# Designing an antibody against a DUF4440 domain-containing protein

A lysine projects from one strand of the target, a DUF4440 domain-containing protein from Bacillaceae, and meets an acidic residue from each chain of the starting antibody Fv. None of these antibodies was made or assayed; all structures and outcomes are computed.

Target: METALEKHLYQLETKLLEGEVRKSATSLNELLADDFLEFSSTGKAYGKEHVLKRLPGEDDPGFLLDDFHCTPLSPESAMTSFRIYIQKTDKHSLRTSVWKRTDGKWQMTFHQGTMIGD

Starting design: VH: QVQLVQSGAEVKKPGSSVKVSCKASGYNFRKYTLHWVRQAPGQGLEWMGEILPLINKIDYNQRFKGRVTITADESTSTAYMELSSLRSEDTAVYYCARLLYSNDENDVIWGQGTLVTVSS VL: DIVMTQTPLSLSVTPGQPASISCRSSQSLVDDYANTLLHWYLQKPGQSPQLLIYEVSNRASGVPDRFSGSGSGTDFTLKISRVEAEDVGVYYCMQDLGVPDTFGQGTKLEIK

Computed backbone of the complex, before any changes:
């Protein structure tokens, strides 16, 4: 059973994978919290400014999202989990994001991916 | 415009500590990772660690095994690297650097370097 | 740690001649977003290092087009099509995919 929150966060997660959104500082600023944090699979940490500078210059790697699930944590927070396939590298990963509602808007505060080993 | 200015050269005895400062100007200090890299005389570059001040995320090269402490003071836009239990092989030029973010090569700025000499 | 191996460790080149520097990584440098995080720095005598090439093949602003980078996976090459006197220094490949960041040993380029 899908909740309204689950459908909404699914739409936001897929929006972040769109090439037009990833090239738009305005869209990224709306979707990412100011304290956004990302851990890479190789142990690096990145904040919002790093993402805002990097994403517009990236080629579209061809993200396909599957197995989406939303776990509400509080009235103002939720965790999403899903699988990502990257067409450019033929790689799969499991992803987790934490979303927080601030001033009526949901923004991503955390993202981490775990590469699925070969 | 964008600058990283380091503290001056130091001469230290084995077993002591050194703390090198790196004053940043011309950019939003808290939003960019700042790195420390050293270069022994006639040798290559060796990465020591990094700090992202925004979230106080600090990573160290395990080679130094707890001898390095990296900190940042956002109020003064200054990062610090302290190396303890100094040995003669720690004689090197120590750089602070803001390194590459993938779509803006102008993010790469190196400090002028700080010579630390460890001698008995 | 990701080991970066450069060859040769030194080059002596007549002005106007080409130069080629190889860099091999102990593992793939491809990140979570399909970028390859291999960079080249030049350290001129008495100077701090400066960025030359980023993400394999992108020249930094102000870098002449006689410099080119190529490669994929674990094998990378920096080429200078026609070496000039101002190219003297030590060239380093570098990865920032994982912790720690690591550099190659350096390749010292000299003019004959």

Numbering is sequential along each chain rather than following an antibody scheme. Binder residues are marked VH or VL, and unmarked residues are the target's. Each variant is built from, and compared with, the incumbent, the best design so far.

## Variant 1

Q: What happens with VH D104E and VL D101Q?

A: Predicted affinity is far lower. In the incumbent, VH D104 forms a salt bridge with K53 and VL D101 with K44, the strand lysine. Lengthening one acid and neutralizing the other may upset these pairings, but the variant cannot be placed reliably on the target, so the cause is uncertain.

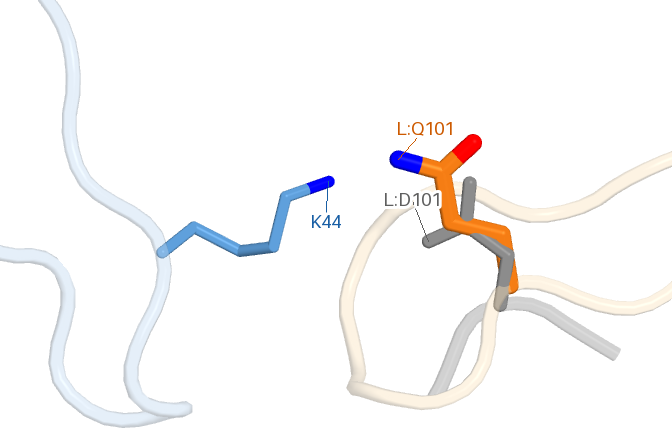
VL D101Q beside K44, with the old side chain gray, the new one orange and the target blue. The close-ups each come from a single predicted structure, whose polar contacts are dashed; the text goes by what most predictions agree on, which may be fewer bonds.

## Variant 2

Q: How does VH K57S fare?

A: It is predicted to be tolerated, and the incumbent stays. The CDR-H2 lysine rests against A45, which the shorter serine hardly reaches, so that packing seems to contribute little here.

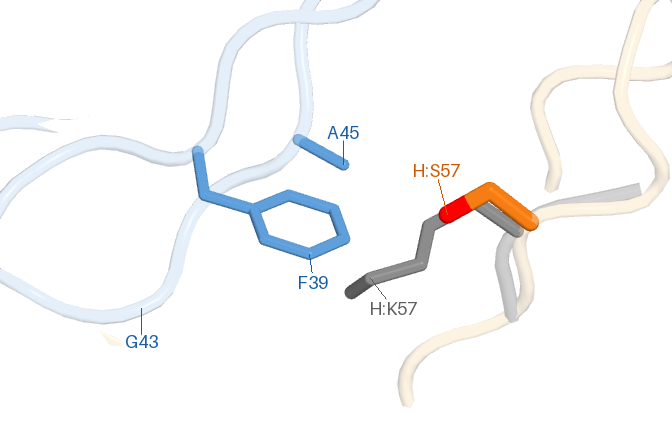
VH K57S near F39, G43 and A45.

## Variant 3

Q: What about VH N103E with VL G98Q/V99T/D101I?

A: The variant ranks about level and is not kept. VH E103 only grazes G57, while VL Q98 settles against T42. K44 loses its packing with VL V99 and its salt bridge with VL D101. Two new contacts may compensate: VL D31 pairs with R54, and the VL D96 backbone hydrogen-bonds to K44.

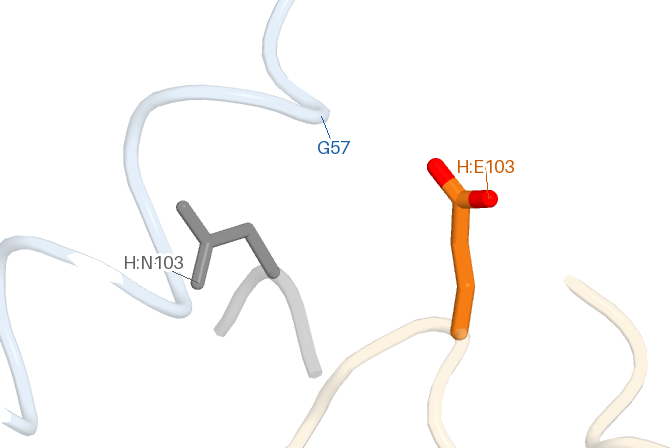
VH N103E near G57, with the old binder laid onto the new pose.

## Variant 4

Q: What does VH L52F/L54K do?

A: The modelled interaction gets stronger, making this the incumbent. Both CDR-H2 leucines had only glancing contacts. Now VH F52 lies against A45 and Y46, while VH K54 meets D35 and hydrogen-bonds to the F36 backbone. VH K31 also gains a salt bridge with E49. A broad ring plausibly covers the strand better, and lysine suits the acidic loop, but their contributions cannot be separated.

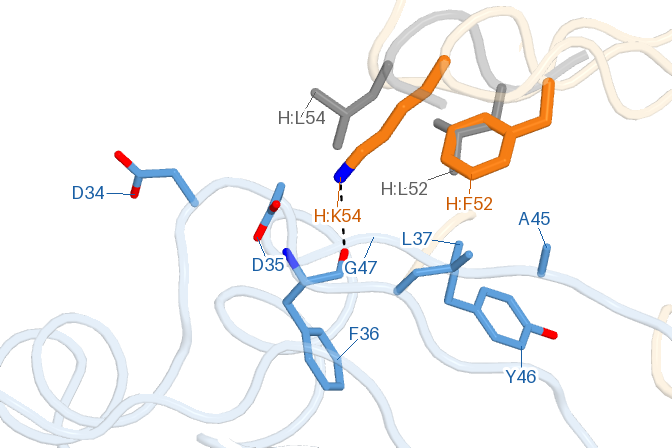
VH L52F/L54K among D35, F36, A45 and Y46.

## Variant 5

Q: How does VH F52L/D59Y with VL D32G/G98D compare?

A: It ranks far lower, and no dependable pose emerges. It removes the ring at VH 52 and the aspartate at VL 32, a residue that hydrogen-bonds to S41. It also adds bulk at VH 59 near G43 and charge at VL 98 near T42. Any of these could be responsible.

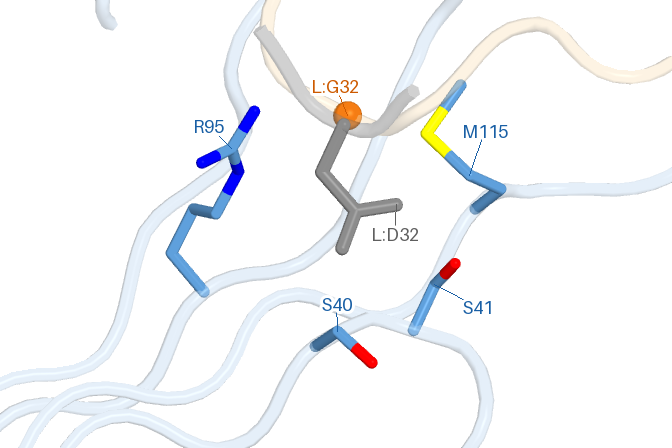
VL D32G near S40, S41, R95 and M115.

## Variant 6

Q: What follows from VL D96E?

A: Predicted affinity is essentially unchanged, so the incumbent stands. Either acid merely skims K44 and Y46; the extra length creates no salt bridge.

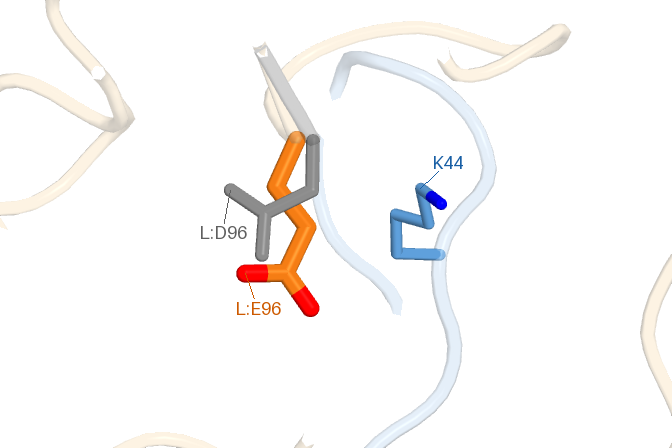
VL D96E beside K44.

## Variant 7

Q: What is the effect of VH S102G?

A: It is predicted to boost binding and is carried forward. The CDR-H3 serine lay against K53 and R54, whereas glycine makes a backbone hydrogen bond to H50. VH Y32 and VH D104 gain packing against K53. Glycine's flexibility may let the loop settle against this helix.

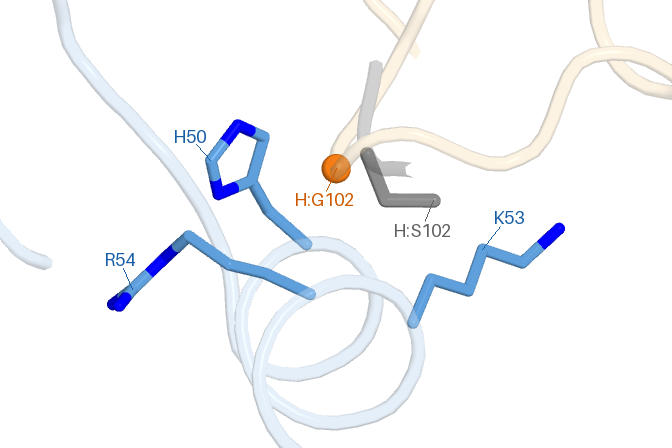
VH S102G near H50, K53 and R54.

## Variant 8

Q: Where does VH K31G/D59H/G102S with VL G98N land?

A: The modelled interaction gets much weaker. VH 31 loses its salt bridge to E49, and VH 102 its bond to H50. VH H59 bonds to the G43 backbone, while VH K57 lets go of both G43 and A45. New contacts from VL N98 to T42 and VH N28 to E49 apparently cannot cover these losses.

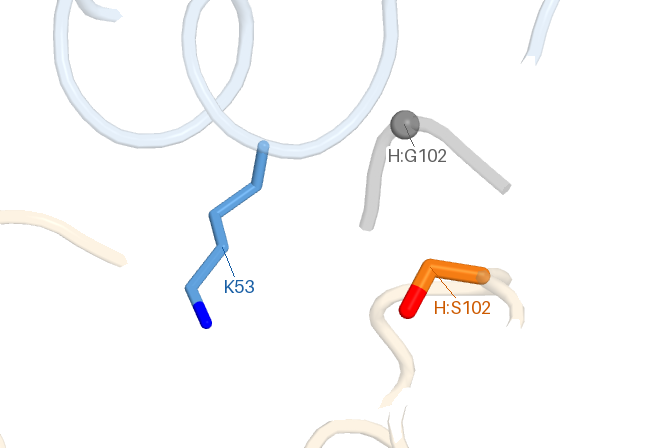
VH G102S near K53, with the old binder laid onto the new pose.

## Variant 9

Q: How does VH Y101T turn out?

A: It is predicted to be damaging. The tyrosine touched E49 and H50 and hydrogen-bonded to the G47 backbone. Threonine keeps that packing and adds K53, but lacks the bond, and VH Y32 slips off K53. Tyrosine's reach probably matters in this loop arrangement.

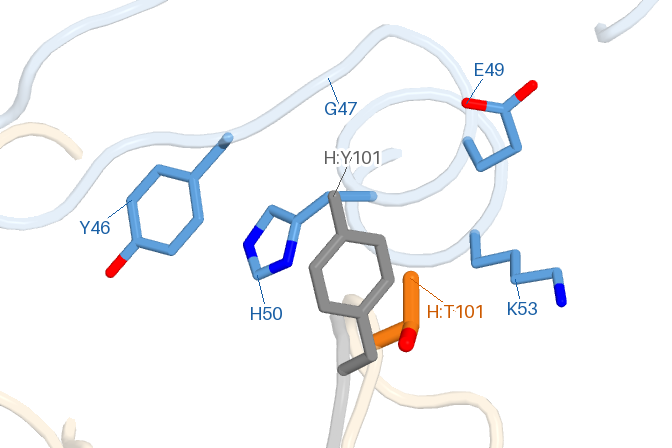
VH Y101T among G47, E49, H50 and K53.

## Variant 10

Q: What comes of VH E50D/G102R with VL D32I/D101G?

A: Predicted affinity is much lower. Both acids paired with K44 change, arginine replaces the glycine beside H50, and nonpolar isoleucine replaces the aspartate bonded to S41. Each is a plausible cost, but with no trustworthy model of the complex, none can be singled out.

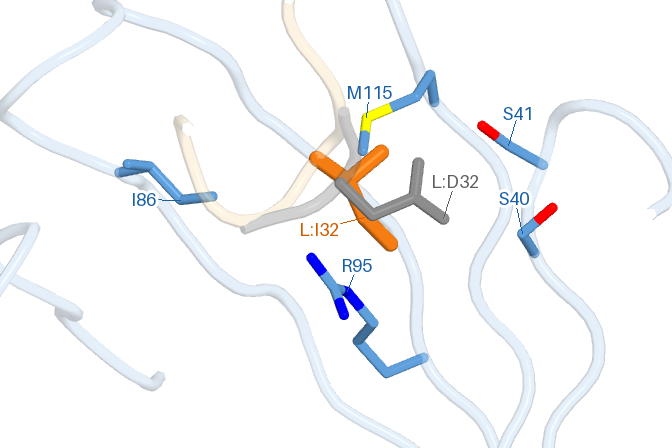
VL D32I near S41, I86 and R95, with the variant laid onto the earlier design's pose.

## Variant 11

Q: And VH E50D with VL Y33V?

A: This pair ranks lower. The shorter acid at VH 50 no longer reaches K44. In CDR-L1, valine touches P61 and F63 but gives up tyrosine's hydrogen bond to E38 and its packing against E38 and R54. Several backbone hydrogen bonds shift elsewhere. Lost reach at either position could explain the drop.

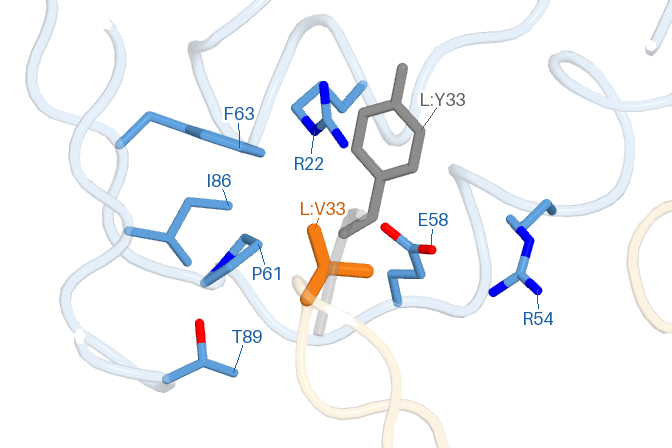
VL Y33V near R54, P61 and F63.

## Variant 12

Q: What results from VH L100D with VL N35Y/L97F/G98A?

A: The combination is predicted to be advantageous and becomes the incumbent. VH L100 had no lasting contact, whereas aspartate hydrogen-bonds to H50 and pairs with K53. VL Y35 trades asparagine's bond to E58 for one to R22 and spreads across R54, L55 and P56. VL F97 retains the backbone bond to T42, which VL A98 now also touches.

Elsewhere, VL Y33 gains a bond to H111, VH Y101 loses its bond to G47, and VH R98 comes close to the like-charged K53. Wider aromatic coverage and the new acid may outweigh those costs, though no single mutation can take the credit.

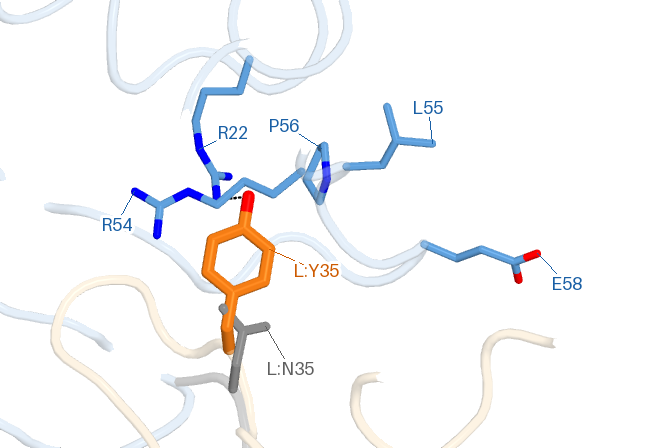
VL N35Y among R22, R54, L55, P56 and E58.

## Variant 13

Q: What does VH G102S do in this setting?

A: The reversal is predicted to be tolerated, though the incumbent keeps glycine. That glycine no longer holds H50, and serine just brushes K53, so the earlier preference seems to depend on context. VH D100 also loses its packing and salt bridge with K53, suggesting that this pairing is dispensable.

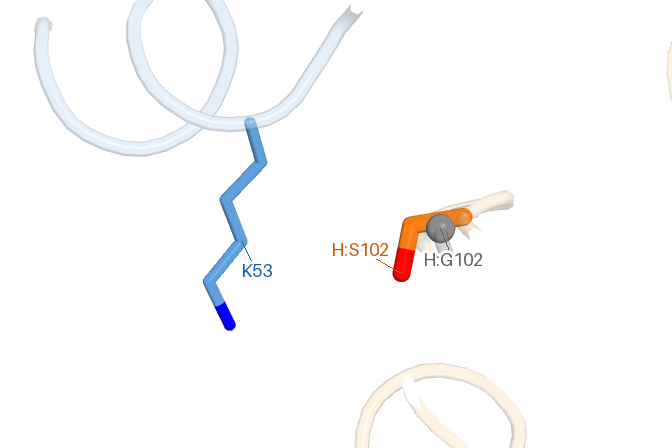
VH G102S beside K53.

## Variant 14

Q: How does VH D59H fare alone?

A: It is predicted to diminish binding. Aspartate scarcely met G43, whereas histidine hydrogen-bonds to its backbone. As in variant 8, however, VH K57 loses its own bond to G43 and its packing against A45. Histidine seems to displace a neighbor, although the tolerance of VH K57S in the starting design suggests this is not the whole explanation.

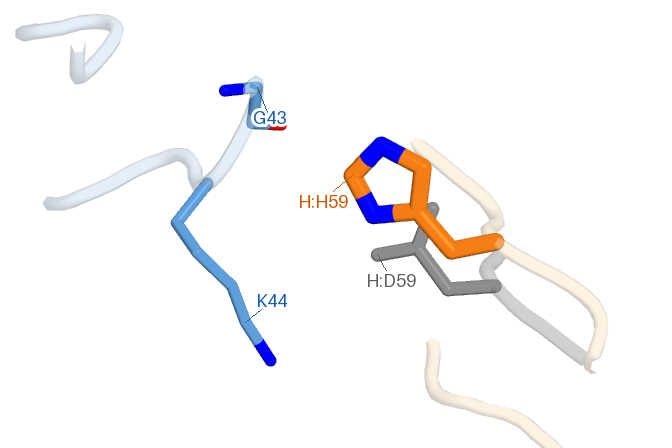
VH D59H near G43 and K44.

## Variant 15

Q: What happens with VH E50L/F52I and VL Y33G/Y35H?

A: The modelled interaction gets far weaker. VH L50 cannot pair with K44, and VH I52 keeps Y46 but loses A45. VL G33 retains only a trace of contact with F63, while VL H35 packs against R54 alone. The VH K31 salt bridge also disappears as CDR-H2 contacts rearrange. Losing an acid and three large rings together probably strips away too much interface.

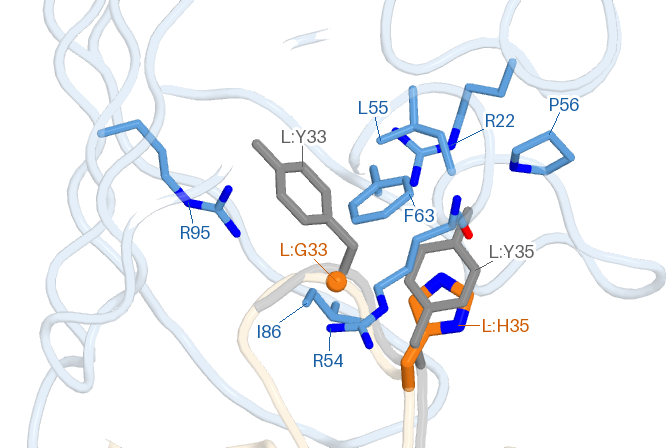
VL Y33G/Y35H near R22, R54, P56 and F63.

## The resulting design

Variant 12 is the best overall and ranks far higher than the start. It carries VH L52F/L54K/L100D/S102G and VL N35Y/L97F/G98A, and its interface is predicted with confidence.

Final design: VH: QVQLVQSGAEVKKPGSSVKVSCKASGYNFRKYTLHWVRQAPGQGLEWMGEIFPKINKIDYNQRFKGRVTITADESTSTAYMELSSLRSEDTAVYYCARLDYGNDENDVIWGQGTLVTVSS VL: DIVMTQTPLSLSVTPGQPASISCRSSQSLVDDYAYTLLHWYLQKPGQSPQLLIYEVSNRASGVPDRFSGSGSGTDFTLKISRVEAEDVGVYYCMQDFAVPDTFGQGTKLEIK

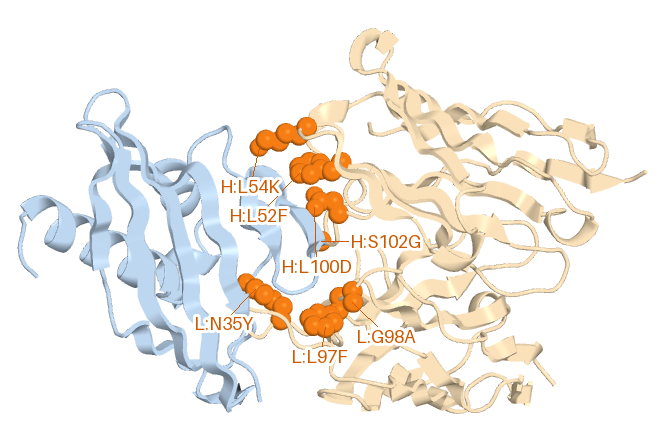
The whole final complex, with the target pale blue, the binder pale orange and side chains that differ from the start as orange spheres.

## What this target wants

The predictions favor acids that reach the target's lysines. K44 is met by VH E50 and VL D101, although the latter was replaceable alongside other mutations. On the helix, VH D100 and VH D107 face K53, while the basic VH K31 complements E49.

They also favor large aromatics: phenylalanine at VH 52 over A45 and Y46, and tyrosines at VL 33 and VL 35, which pack around R54 while bonding to E38 and R22, respectively. Polar side chains complete the site, with VH K54 bonding to the D35 and F36 backbone and VL D32 to S41. Most of these preferences are inferred from grouped mutations.

Single mutations support tyrosine over threonine at VH 101 and, depending on context, glycine at VH 102. The predictions argue against shortening VH E50, shrinking the aromatics or placing histidine at VH 59, where a new hydrogen bond comes at a neighbor's expense.